Designing an antibody Fv against a DUF4431 protein

The antibody covers a mixed surface of strands and loops on a DUF4431 domain-containing protein from Enterobacterales, where prolines, aromatic rings and aliphatic side chains lie among acidic residues. Every structure here, and every gain, loss or neutral effect, is a computational estimate rather than a measurement.

Target sequence: MLNMLMKFTLSIAILFYNFDAYAACLKEGDKVVLSGVMKEELFYGPPNWGEDRKHDEKLLYWILHLNSPLKCVVDANNEQKGWGSNVQLIINGEDYKTKRNLLNHHVTVDGNVMLAVTGYHMTPVLLKDTSFKPTKEK

Starting antibody: VH: QVQLVQSGAEVKKPGASVKVSCKAFGYTFPRDIAHWVRQAPGQGLEWVGWININTGSTNYAQKFQGRVTMTRDTSISTAYMELSRLRSDDTAVYYCARPDPKNGGLNIWGQGTMVTVSS VL: DIQMTQSPSSVSASVGDRVTIACRASESIEKQLNWYQQRPGKAPQLLIYAAKYLHSGVPSRFSGSGSGTDFTLTINSLQPEDFATYYCQQDYLSTLTFGGGTKLEIK

A model of the two together, with the target as the first chain:
Amino acid sequence: MLNMLMKFTLSIAILFYNFDAYAACLKEGDKVVLSGVMKEELFYGPPNWGEDRKHDEKLLYWILHLNSPLKCVVDANNEQKGWGSNVQLIINGEDYKTKRNLLNHHVTVDGNVMLAVTGYHMTPVLLKDTSFKPTKEK
Amino acid sequence: QVQLVQSGAEVKKPGASVKVSCKAFGYTFPRDIAHWVRQAPGQGLEWVGWININTGSTNYAQKFQGRVTMTRDTSISTAYMELSRLRSDDTAVYYCARPDPKNGGLNIWGQGTMVTVSS
Amino acid sequence: DIQMTQSPSSVSASVGDRVTIACRASESIEKQLNWYQQRPGKAPQLLIYAAKYLHSGVPSRFSGSGSGTDFTLTINSLQPEDFATYYCQQDYLSTLTFGGGTKLEIK
């Protein structure tokens, strides 16, 4: 009786290990947690997007520099080619003011994946609805 | 320099599907996004969604989730919008439009495709 | 989705008048607002991008202003060809939203 119960328990545990979900590729709208060094970077915007820097608008965006490139991002072609190691962050106005001390430091960011659409999107993959996780030792 | 030419008018019954095409001429941009915008008779502009021509990635307005499918064929520079389970309030002119990469806004529009849904 | 509210829905004016049209976003879109003109039976045409920059070929009597949530389109000294419907539109994130439109009619 006891040995049969142990055999059933072991078989169940092995079955659950064999059903481990592989990490799904990122897609538009996914909630994710990413880590890297966050930097404020200058880009040039309207009207000439860097071709007339004297008169073009200056766009200061926060870019998360990942430790390694994003490995898997799904599009309609199901392509998994390199999506780069830089992720633009959509920062709300309050965080833009109060979280500046995190710049040039390693951070962990929650957000929703957004694929680049407009000329205001400087990286192929962005995060929107961002929030910063507390650092354990900082 | 860039021109968008859409397929001809369509008449459909409720419950059917329609597929509208939009062919681009003289266009090669790194971030080639095609938007679909509709306008019911006497009404305003309503965004349906976009497709990235290069990657095939799509994003649909919430109202159309589950009924619209956007595709493209890069070999002929053509985008498609298919709307299923048509109802009479889907009667509209359907436009494709693309941003000029330098200007940001939708500066290139197709001529529109009238889709009429009637019993 | 970001909602765009236009006012007024229509306005009557005479050639030579100054007209302003308002557009409000439900949340900040920074300066990522565009304005379009649509004449009857025609596709829309871009007038203004990034809140204030005139599209190529647009007359200087058109101007745009605003940032955040509140935006205006101003037409100084109306011309006969300006009687049309005007739309604002945001492209701040990965979706687009149009305002309800403002029909500018001859008084």
């Amino acid at each position: 009786m006891l040995n049969m119960l142990m055999k059933f328990t072991l078989s169940i545990a092995i079955l659950f290990y064999n059903f481990d979900a592989y990490a799904a590729c990122l897609k538009e709208g996914d909630k994710v947690v990413l880590s890297g060094v966050m930097k404020e970077e200058l880009f040039y915007g309207p009207p000439n997007w860097g071709e007339d820097r004297k008169h073009d608008e200056k766009l200061l965006y926060w870019i998360l520099h990942l430790n390694s490139p994003l490995k898997c991002v799904v599009d309609a072609n199901n392509e998994q080619k390199g999506w780069g190691s830089n992720v633009q962050l959509i920062i709300n106005g309050e965080d833009y003011k109060t979280k500046r001390n995190l710049l040039n430091h390693h951070v962990t960011v929650d957000g929703n994946v957004m694929l680049a659409v407009t000329g205001y999107h400087m990286t192929p993959v962005l995060l929107k609805d961002t929030s910063f996780k507390p650092t354990k030792e900082k | 320099q860039v021109q968008l030419v859409q397929s001809g008018a369509e008449v459909k019954k409720p419950g059917a599907s329609v597929k509208v095409s939009c062919k681009a001429f003289g266009y090669t941009f790194p971030r080639d996004i095609a938007h679909w915008v509709r306008q019911a008779p006497g009404q305003g502009l309503e965004w349906v969604g976009w497709i990235n021509i290069n990657t095939g990635s799509t994003n649909y307005a919430q109202k159309f989730q589950g009924r619209v499918t956007m595709t493209r064929d890069t070999s002929i520079s053509t985008a498609y919008m298919e709307l299923s389970r048509l109802r009479s309030d889907d009667t509209a002119v359907y436009y494709c439009a693309r941003p000029d990469p330098k200007n940001g806004g939708l500066n290139i529009w197709g001529q529109g495709t009238m889709v009429t849904v009637s019993s | 989705d970001i909602q765009m509210t236009q006012s007024p829905s229509s306005v009557s004016a005479s050639v030579g008048d100054r007209v302003t049209i308002a557009c409000r976003a439900s949340e900040s879109i920074e300066k990522q607002l565009n304005w379009y003109q649509q004449r009857p039976g025609k596709a829309p045409q871009l007038l203004i991008y990034a809140a204030k920059y005139l599209h190529s070929g647009v007359p200087s009597r058109f101007s745009g202003s605003g940032s955040g949530t509140d935006f205006t389109l101003t037409i100084n000294s109306l011309q006969p060809e300006d009687f049309a419907t005007y739309y604002c539109q945001q492209d701040y994130l990965s979706t687009l939203t149009f305002g309800g439109g403002t029909k500018l009619e001859i008084k």

H: and L: mark heavy- and light-chain residues, numbered sequentially along each chain. Target residues have no prefix. Each trial mutates the parent sequence, the best design so far.

1. What happens with serine in place of H:Thr55, asparagine in place of H:Ser57 and leucine in place of H:Lys102? The threonine contacts Asp75 and Asn77, H:Ser57 grazes Asp75, and the lysine's backbone hydrogen-bonds to Trp49. Computed binding hardly moves, so the parent sequence stays. H:Leu102 meets Trp49 and Gly119, and H:Asn57 takes over the Asp75 packing, but H:Arg31 loses its bond to Thr118, perhaps offsetting the additions.

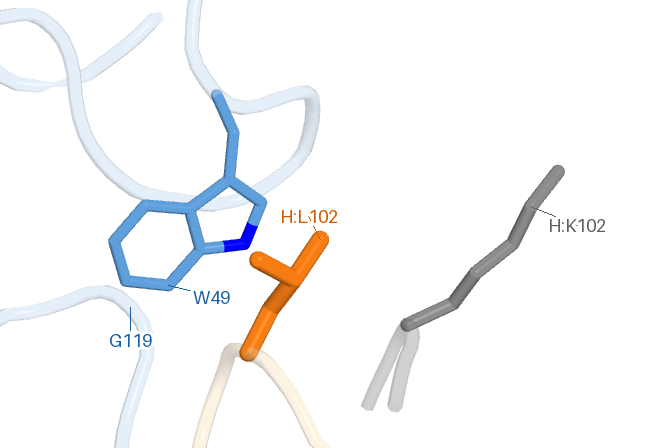
Leucine in place of H:Lys102 near Trp49 and Gly119, with the old binder overlaid on the new pose (old side chain gray, new orange, target blue). These views use one predicted model apiece and draw its polar contacts as dashes; the discussion ignores those that don't recur across predictions.

2. What about tyrosine in place of H:Asn59, threonine in place of L:Lys31 and leucine in place of L:Tyr53? H:Asn59 brushes Glu28, L:Lys31 forms a salt bridge with Glu57, and L:Tyr53 hydrogen-bonds to Glu57 while covering Pro46 and Pro47. The predicted loss is large. Although H:Tyr59 reaches Glu28 and Lys128, and L:Thr31 bonds to Glu57, the salt bridges from L:Lys31 and L:Lys52 vanish. Leaving Glu57 without positive partners probably contributes.

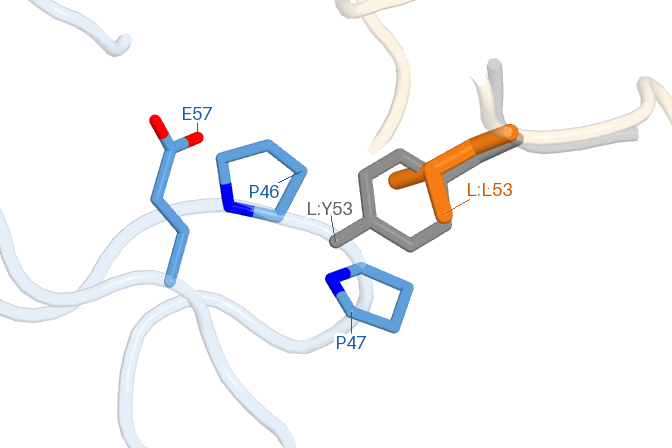
Leucine in place of L:Tyr53, beside Pro46, Pro47 and Glu57.

3. How do phenylalanine in place of H:Gly56, tyrosine in place of L:Gln32 and glutamine in place of L:Leu93 fare? The glycine skims Ala76, L:Gln32 rests on Tyr120, and the leucine lies against hydrophobic Ile90 and Met114. Computed binding goes down sharply. No reliable complex emerges, so contacts cannot explain why.

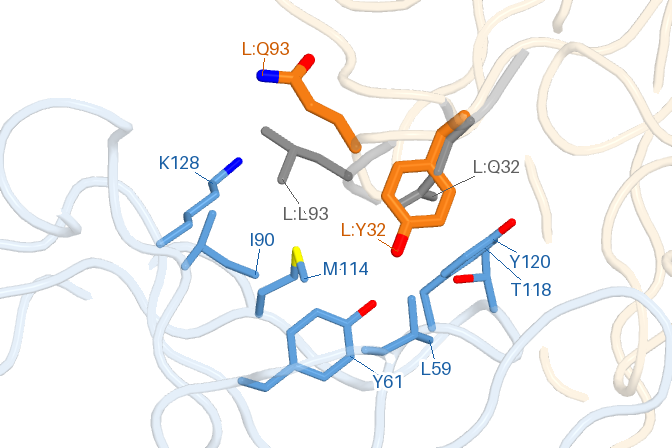
Glutamine in place of L:Leu93 and tyrosine in place of L:Gln32, overlaid on the earlier pose near Ile90, Met114 and Tyr120.

4. What follows from glutamine in place of H:Arg31 and asparagine in place of both H:Ser57 and L:Leu93? The arginine bonds to the backbone of Thr118 and His121, the serine grazes Asp75, and the leucine covers Ile90 and Met114. The set is expected to hurt. H:Asn57 engages Asp75 and Ala76, but the arginine's bonds and the leucine's hydrophobic packing disappear, as does the bond from L:Ser94 to Glu28. Any of these could matter.

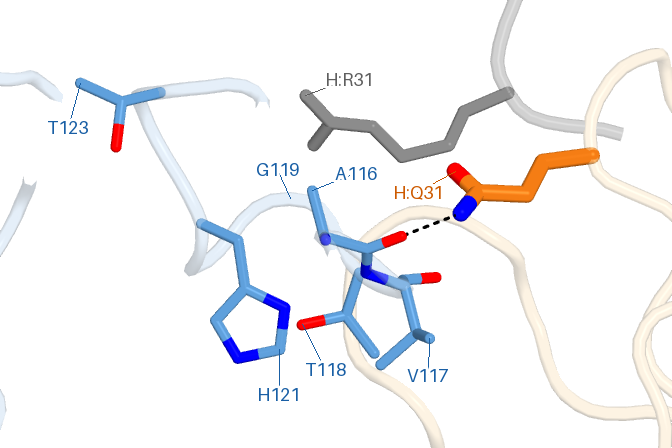
Glutamine in place of H:Arg31, near Ala116, Thr118 and His121.

5. What comes of serine in place of H:Thr55, lysine in place of H:Pro101 and proline in place of H:Asn103? The threonine contacts Asp75 and Asn77, while the others, in CDR-H3, only brush Trp49. Computed binding goes up, and this becomes the parent sequence. H:Pro103 nestles against Trp49 and Gly119, its backbone bonding to Trp49, and H:Lys102 gains a bond to Asn48. Proline may steady the loop, though its effect is not isolated.

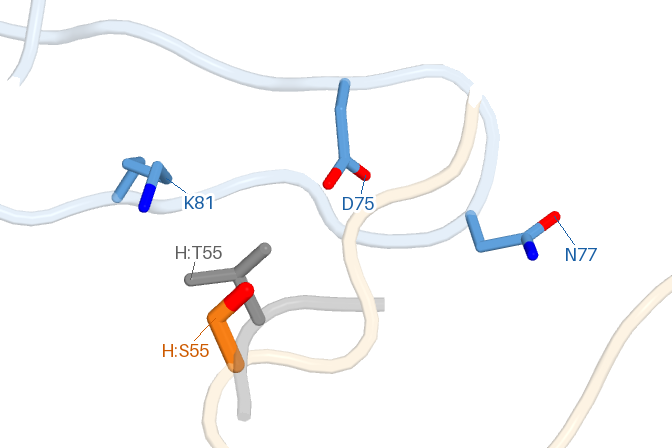
Serine in place of H:Thr55, with Asp75, Asn77 and Lys81.

6. What about threonine in place of both H:Arg31 and L:Lys52, with tryptophan in place of L:Gln32? The arginine bonds to the His121 backbone, the lysine pairs with Glu57, and the glutamine meets Tyr120. This variant is predicted to bind far more weakly and cannot be placed reliably. Lost polar contacts or crowding near Tyr120 are possible causes.

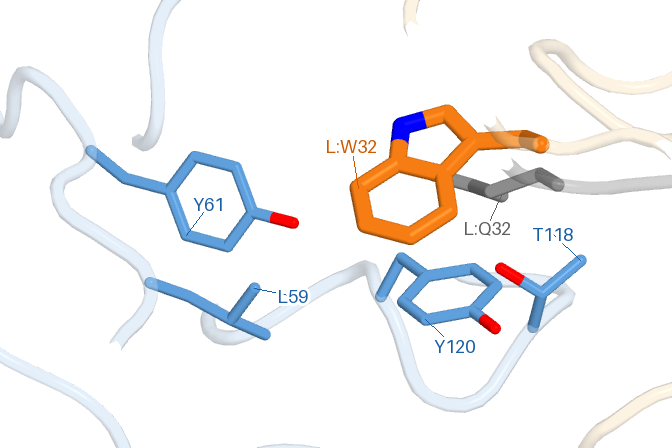
Tryptophan in place of L:Gln32, near Leu59, Tyr61 and Tyr120.

7. How do threonine in place of H:Ser57, phenylalanine in place of L:Tyr53 and glycine in place of L:Ser94 compare? The old residues hydrogen-bond to Asp75, Glu57 and Glu28, respectively. The combination is computed to be unfavorable. The antibody shifts, losing those bonds and its packing on Met114, while L:Phe53 keeps the ring contacts. The lost bonds to acidic side chains may be part of the cost.

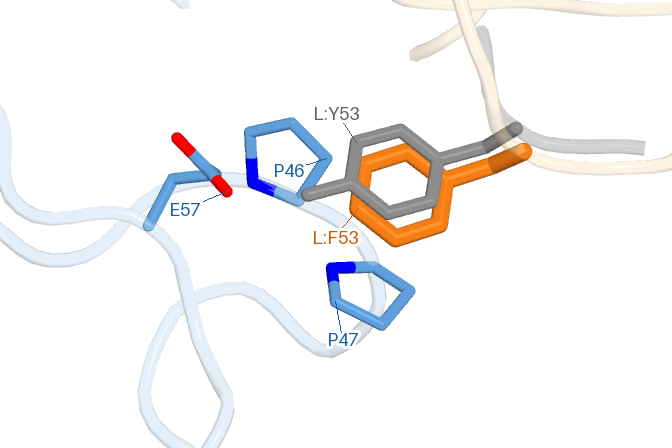
Phenylalanine in place of L:Tyr53, beside Pro46, Pro47 and Glu57.

8. What happens with valine in place of both H:Arg31 and L:Tyr53, plus histidine in place of H:Lys102? The arginine holds the His121 backbone, the tyrosine spans Pro46, Pro47 and Glu57, and the lysine engages Asn48 and Glu51. A large predicted loss follows. Without a trustworthy model of the complex, the cause remains open.

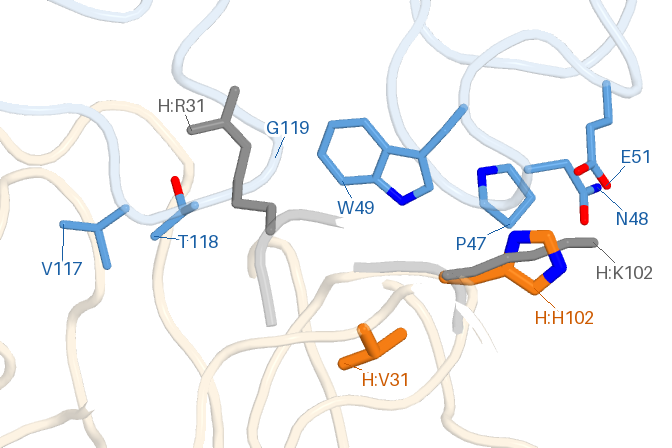
Histidine in place of H:Lys102 and valine in place of H:Arg31, with Asn48, Trp49, Glu51 and Thr118.

9. What follows from asparagine in place of both H:Ser57 and L:Asp91, with methionine in place of H:Pro99? The serine bonds to Asp75, the aspartate grazes Thr118, and the proline has no lasting contact. The result is a predicted gain and a new parent sequence. H:Asn57 packs against Leu115 and L:Asn91 against Thr118, while H:Lys102 replaces H:Pro103 on Trp49. Removing a negative charge beside Thr118 may help, but the mutations share the credit.

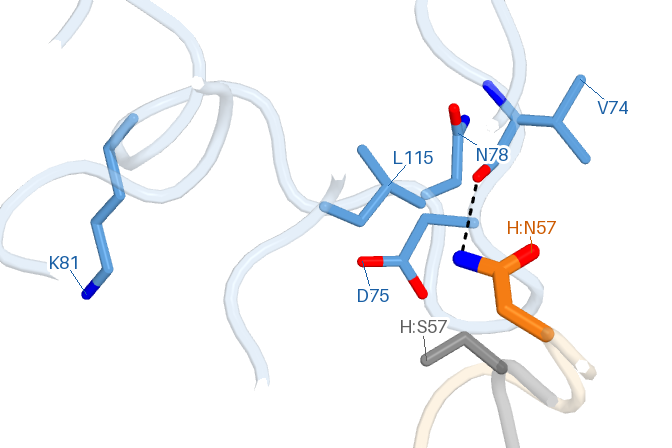
Asparagine in place of H:Ser57, near Asp75 and Leu115.

10. What about leucine in place of H:Lys102, threonine in place of H:Gly105 and asparagine in place of L:Ser94? The lysine contacts Trp49 and Glu51, the glycine touches nothing consistently, and the serine meets Glu28 and Met114. This variant is predicted to bind more tightly and becomes the parent sequence. L:Asn94 preserves the serine's contacts, H:Met99 reaches Val117, and H:Leu102 and H:Pro103 lie against Trp49. The backbones of H:Lys101 and H:Leu102 bond to that of Gly119. A closer loop fit is plausible, though the same leucine brings no net change among the mutations of trial 1.

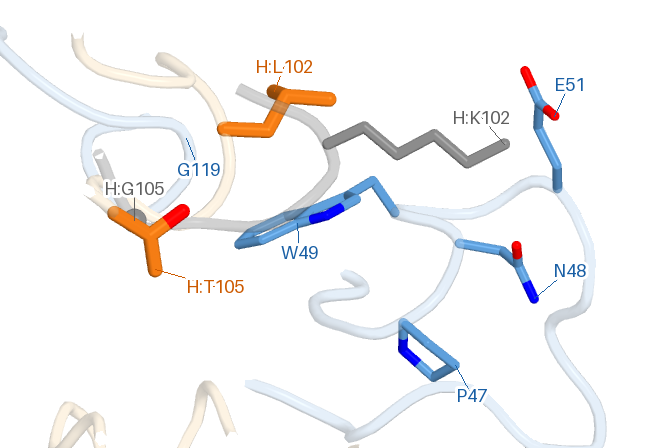
Leucine in place of H:Lys102 and threonine in place of H:Gly105, with Trp49, Glu51 and Gly119.

11. How do lysine in place of H:Leu102, leucine in place of H:Gly104 and glycine in place of L:Asn94 fare? H:Leu102 engages Trp49 and Gly119, H:Gly104 skims Thr118, and L:Asn94 contacts Glu28 and Met114. Computed binding goes down. H:Leu104 finds Trp49 and Tyr120, but that apparently cannot repay the lost bonds to Gly119 and Glu28 and the looser contact with Met114.

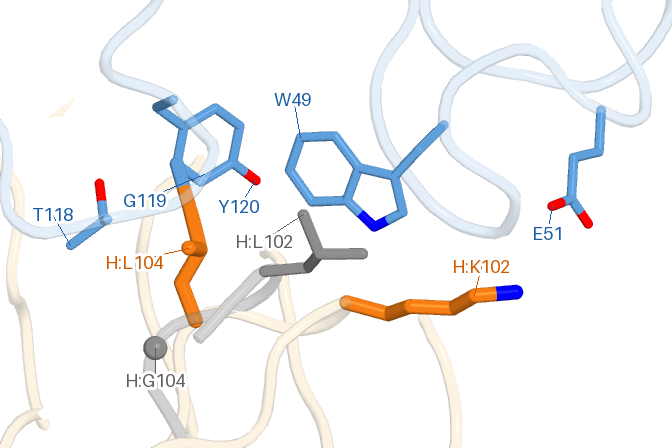
Lysine in place of H:Leu102 and leucine in place of H:Gly104, near Trp49, Gly119 and Tyr120.

12. What comes of serine in place of H:Lys101, phenylalanine in place of L:Tyr49 and isoleucine in place of L:Ala50? The lysine's backbone bonds to Gly119, the tyrosine brushes Pro46 and Pro47, and the alanine sits against Pro46. These mutations are expected to hurt badly. No dependable pose results, so crowding of Pro46 by the larger isoleucine is only a guess.

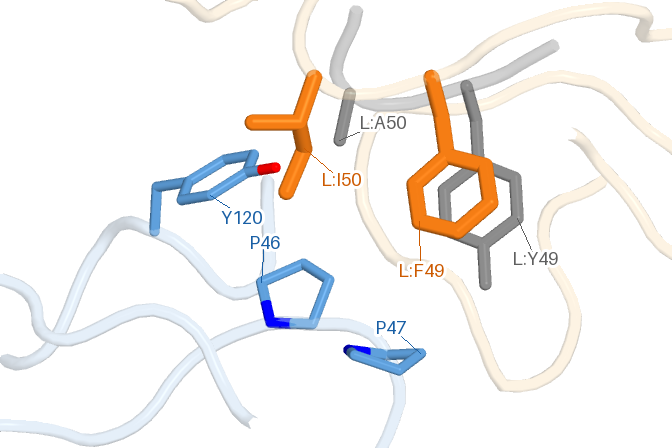
Isoleucine in place of L:Ala50 and phenylalanine in place of L:Tyr49, with Pro46, Pro47 and Tyr120.

13. What happens with phenylalanine in place of H:Ile33, histidine in place of H:Pro103 and aspartate in place of L:Asn94? The isoleucine grazes Val117, the proline rests on Trp49, and the asparagine meets Glu28 and Met114. Predicted binding is about level, and the parent sequence stays. H:Phe33 packs against Val117, and H:His103 against Pro47 and Trp49. L:Asp94 keeps Met114 and pairs with Lys128 but sits near the like charge of Glu28, possibly cancelling the benefits.

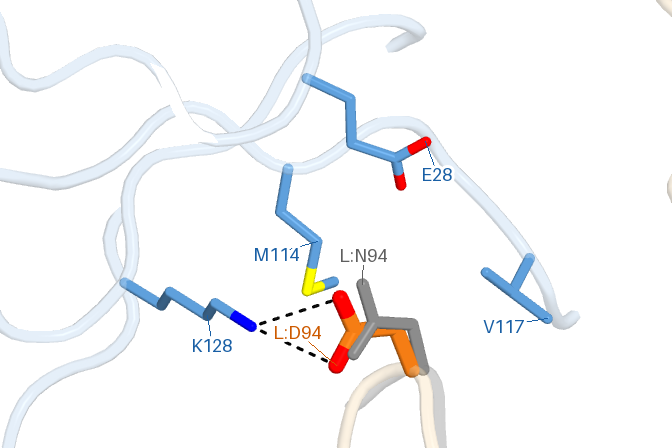
Aspartate in place of L:Asn94, near Glu28, Met114 and Lys128.

14. What about valine in place of H:Asn57, tyrosine in place of H:Lys101 and aspartate in place of H:Asn107? H:Asn57 now only brushes Leu115 and nearby residues, the lysine's backbone bonds to Gly119, and H:Asn107 lacks a stable contact. The computed effect is roughly neutral, so none is kept. H:Tyr101 retains the backbone bond and adds contacts with Val117 and Thr118, which leaves the lack of gain unexplained.

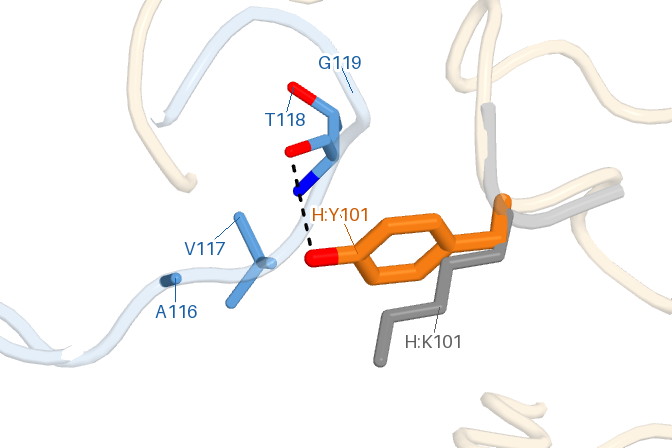
Tyrosine in place of H:Lys101, beside Val117, Thr118 and Gly119.

The best design comes from trial 10 and is predicted to bind far more tightly than the start. It carries H:Ser55, H:Asn57, H:Met99, H:Lys101, H:Leu102, H:Pro103, H:Thr105, L:Asn91 and L:Asn94.

Final antibody: VH: QVQLVQSGAEVKKPGASVKVSCKAFGYTFPRDIAHWVRQAPGQGLEWVGWININSGNTNYAQKFQGRVTMTRDTSISTAYMELSRLRSDDTAVYYCARMDKLPGTLNIWGQGTMVTVSS VL: DIQMTQSPSSVSASVGDRVTIACRASESIEKQLNWYQQRPGKAPQLLIYAAKYLHSGVPSRFSGSGSGTDFTLTINSLQPEDFATYYCQQNYLNTLTFGGGTKLEIK

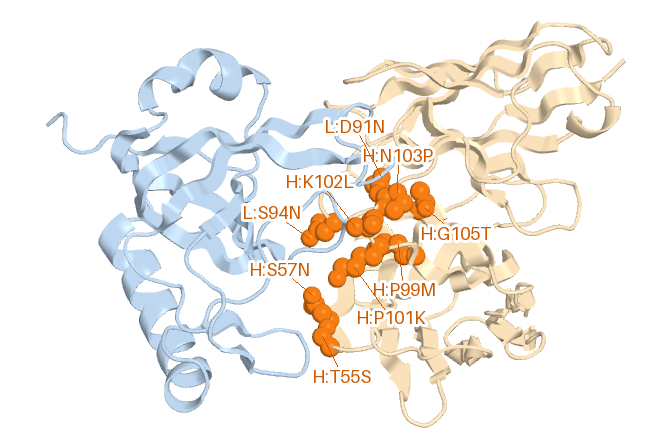
The final complex, with the target pale blue, the binder pale orange and side chains that differ from the start as orange spheres.

The predictions favor a CDR-H3 with nonpolar side chains, H:Met99 on Val117 and H:Leu102 and H:Pro103 on Trp49, and with backbone bonds to Gly119. H:Trp50 also covers Val117. In the light chain, they favor positive L:Lys31 and L:Lys52 beside Glu57, the ring and hydroxyl of L:Tyr53, small L:Ala50 against Pro46, and L:Gln32 on Tyr120. Hydrophobic L:Leu93 suits Ile90 and Met114, with a small polar neighbor such as L:Asn94 reaching Met114 and Glu28.

Predicted losses accompany removing the partners of Glu57, replacing H:Arg31, or putting an aromatic residue at L:32, a polar one at L:93 or glycine at L:94. Because the mutations come in groups, each single-position preference remains an inference.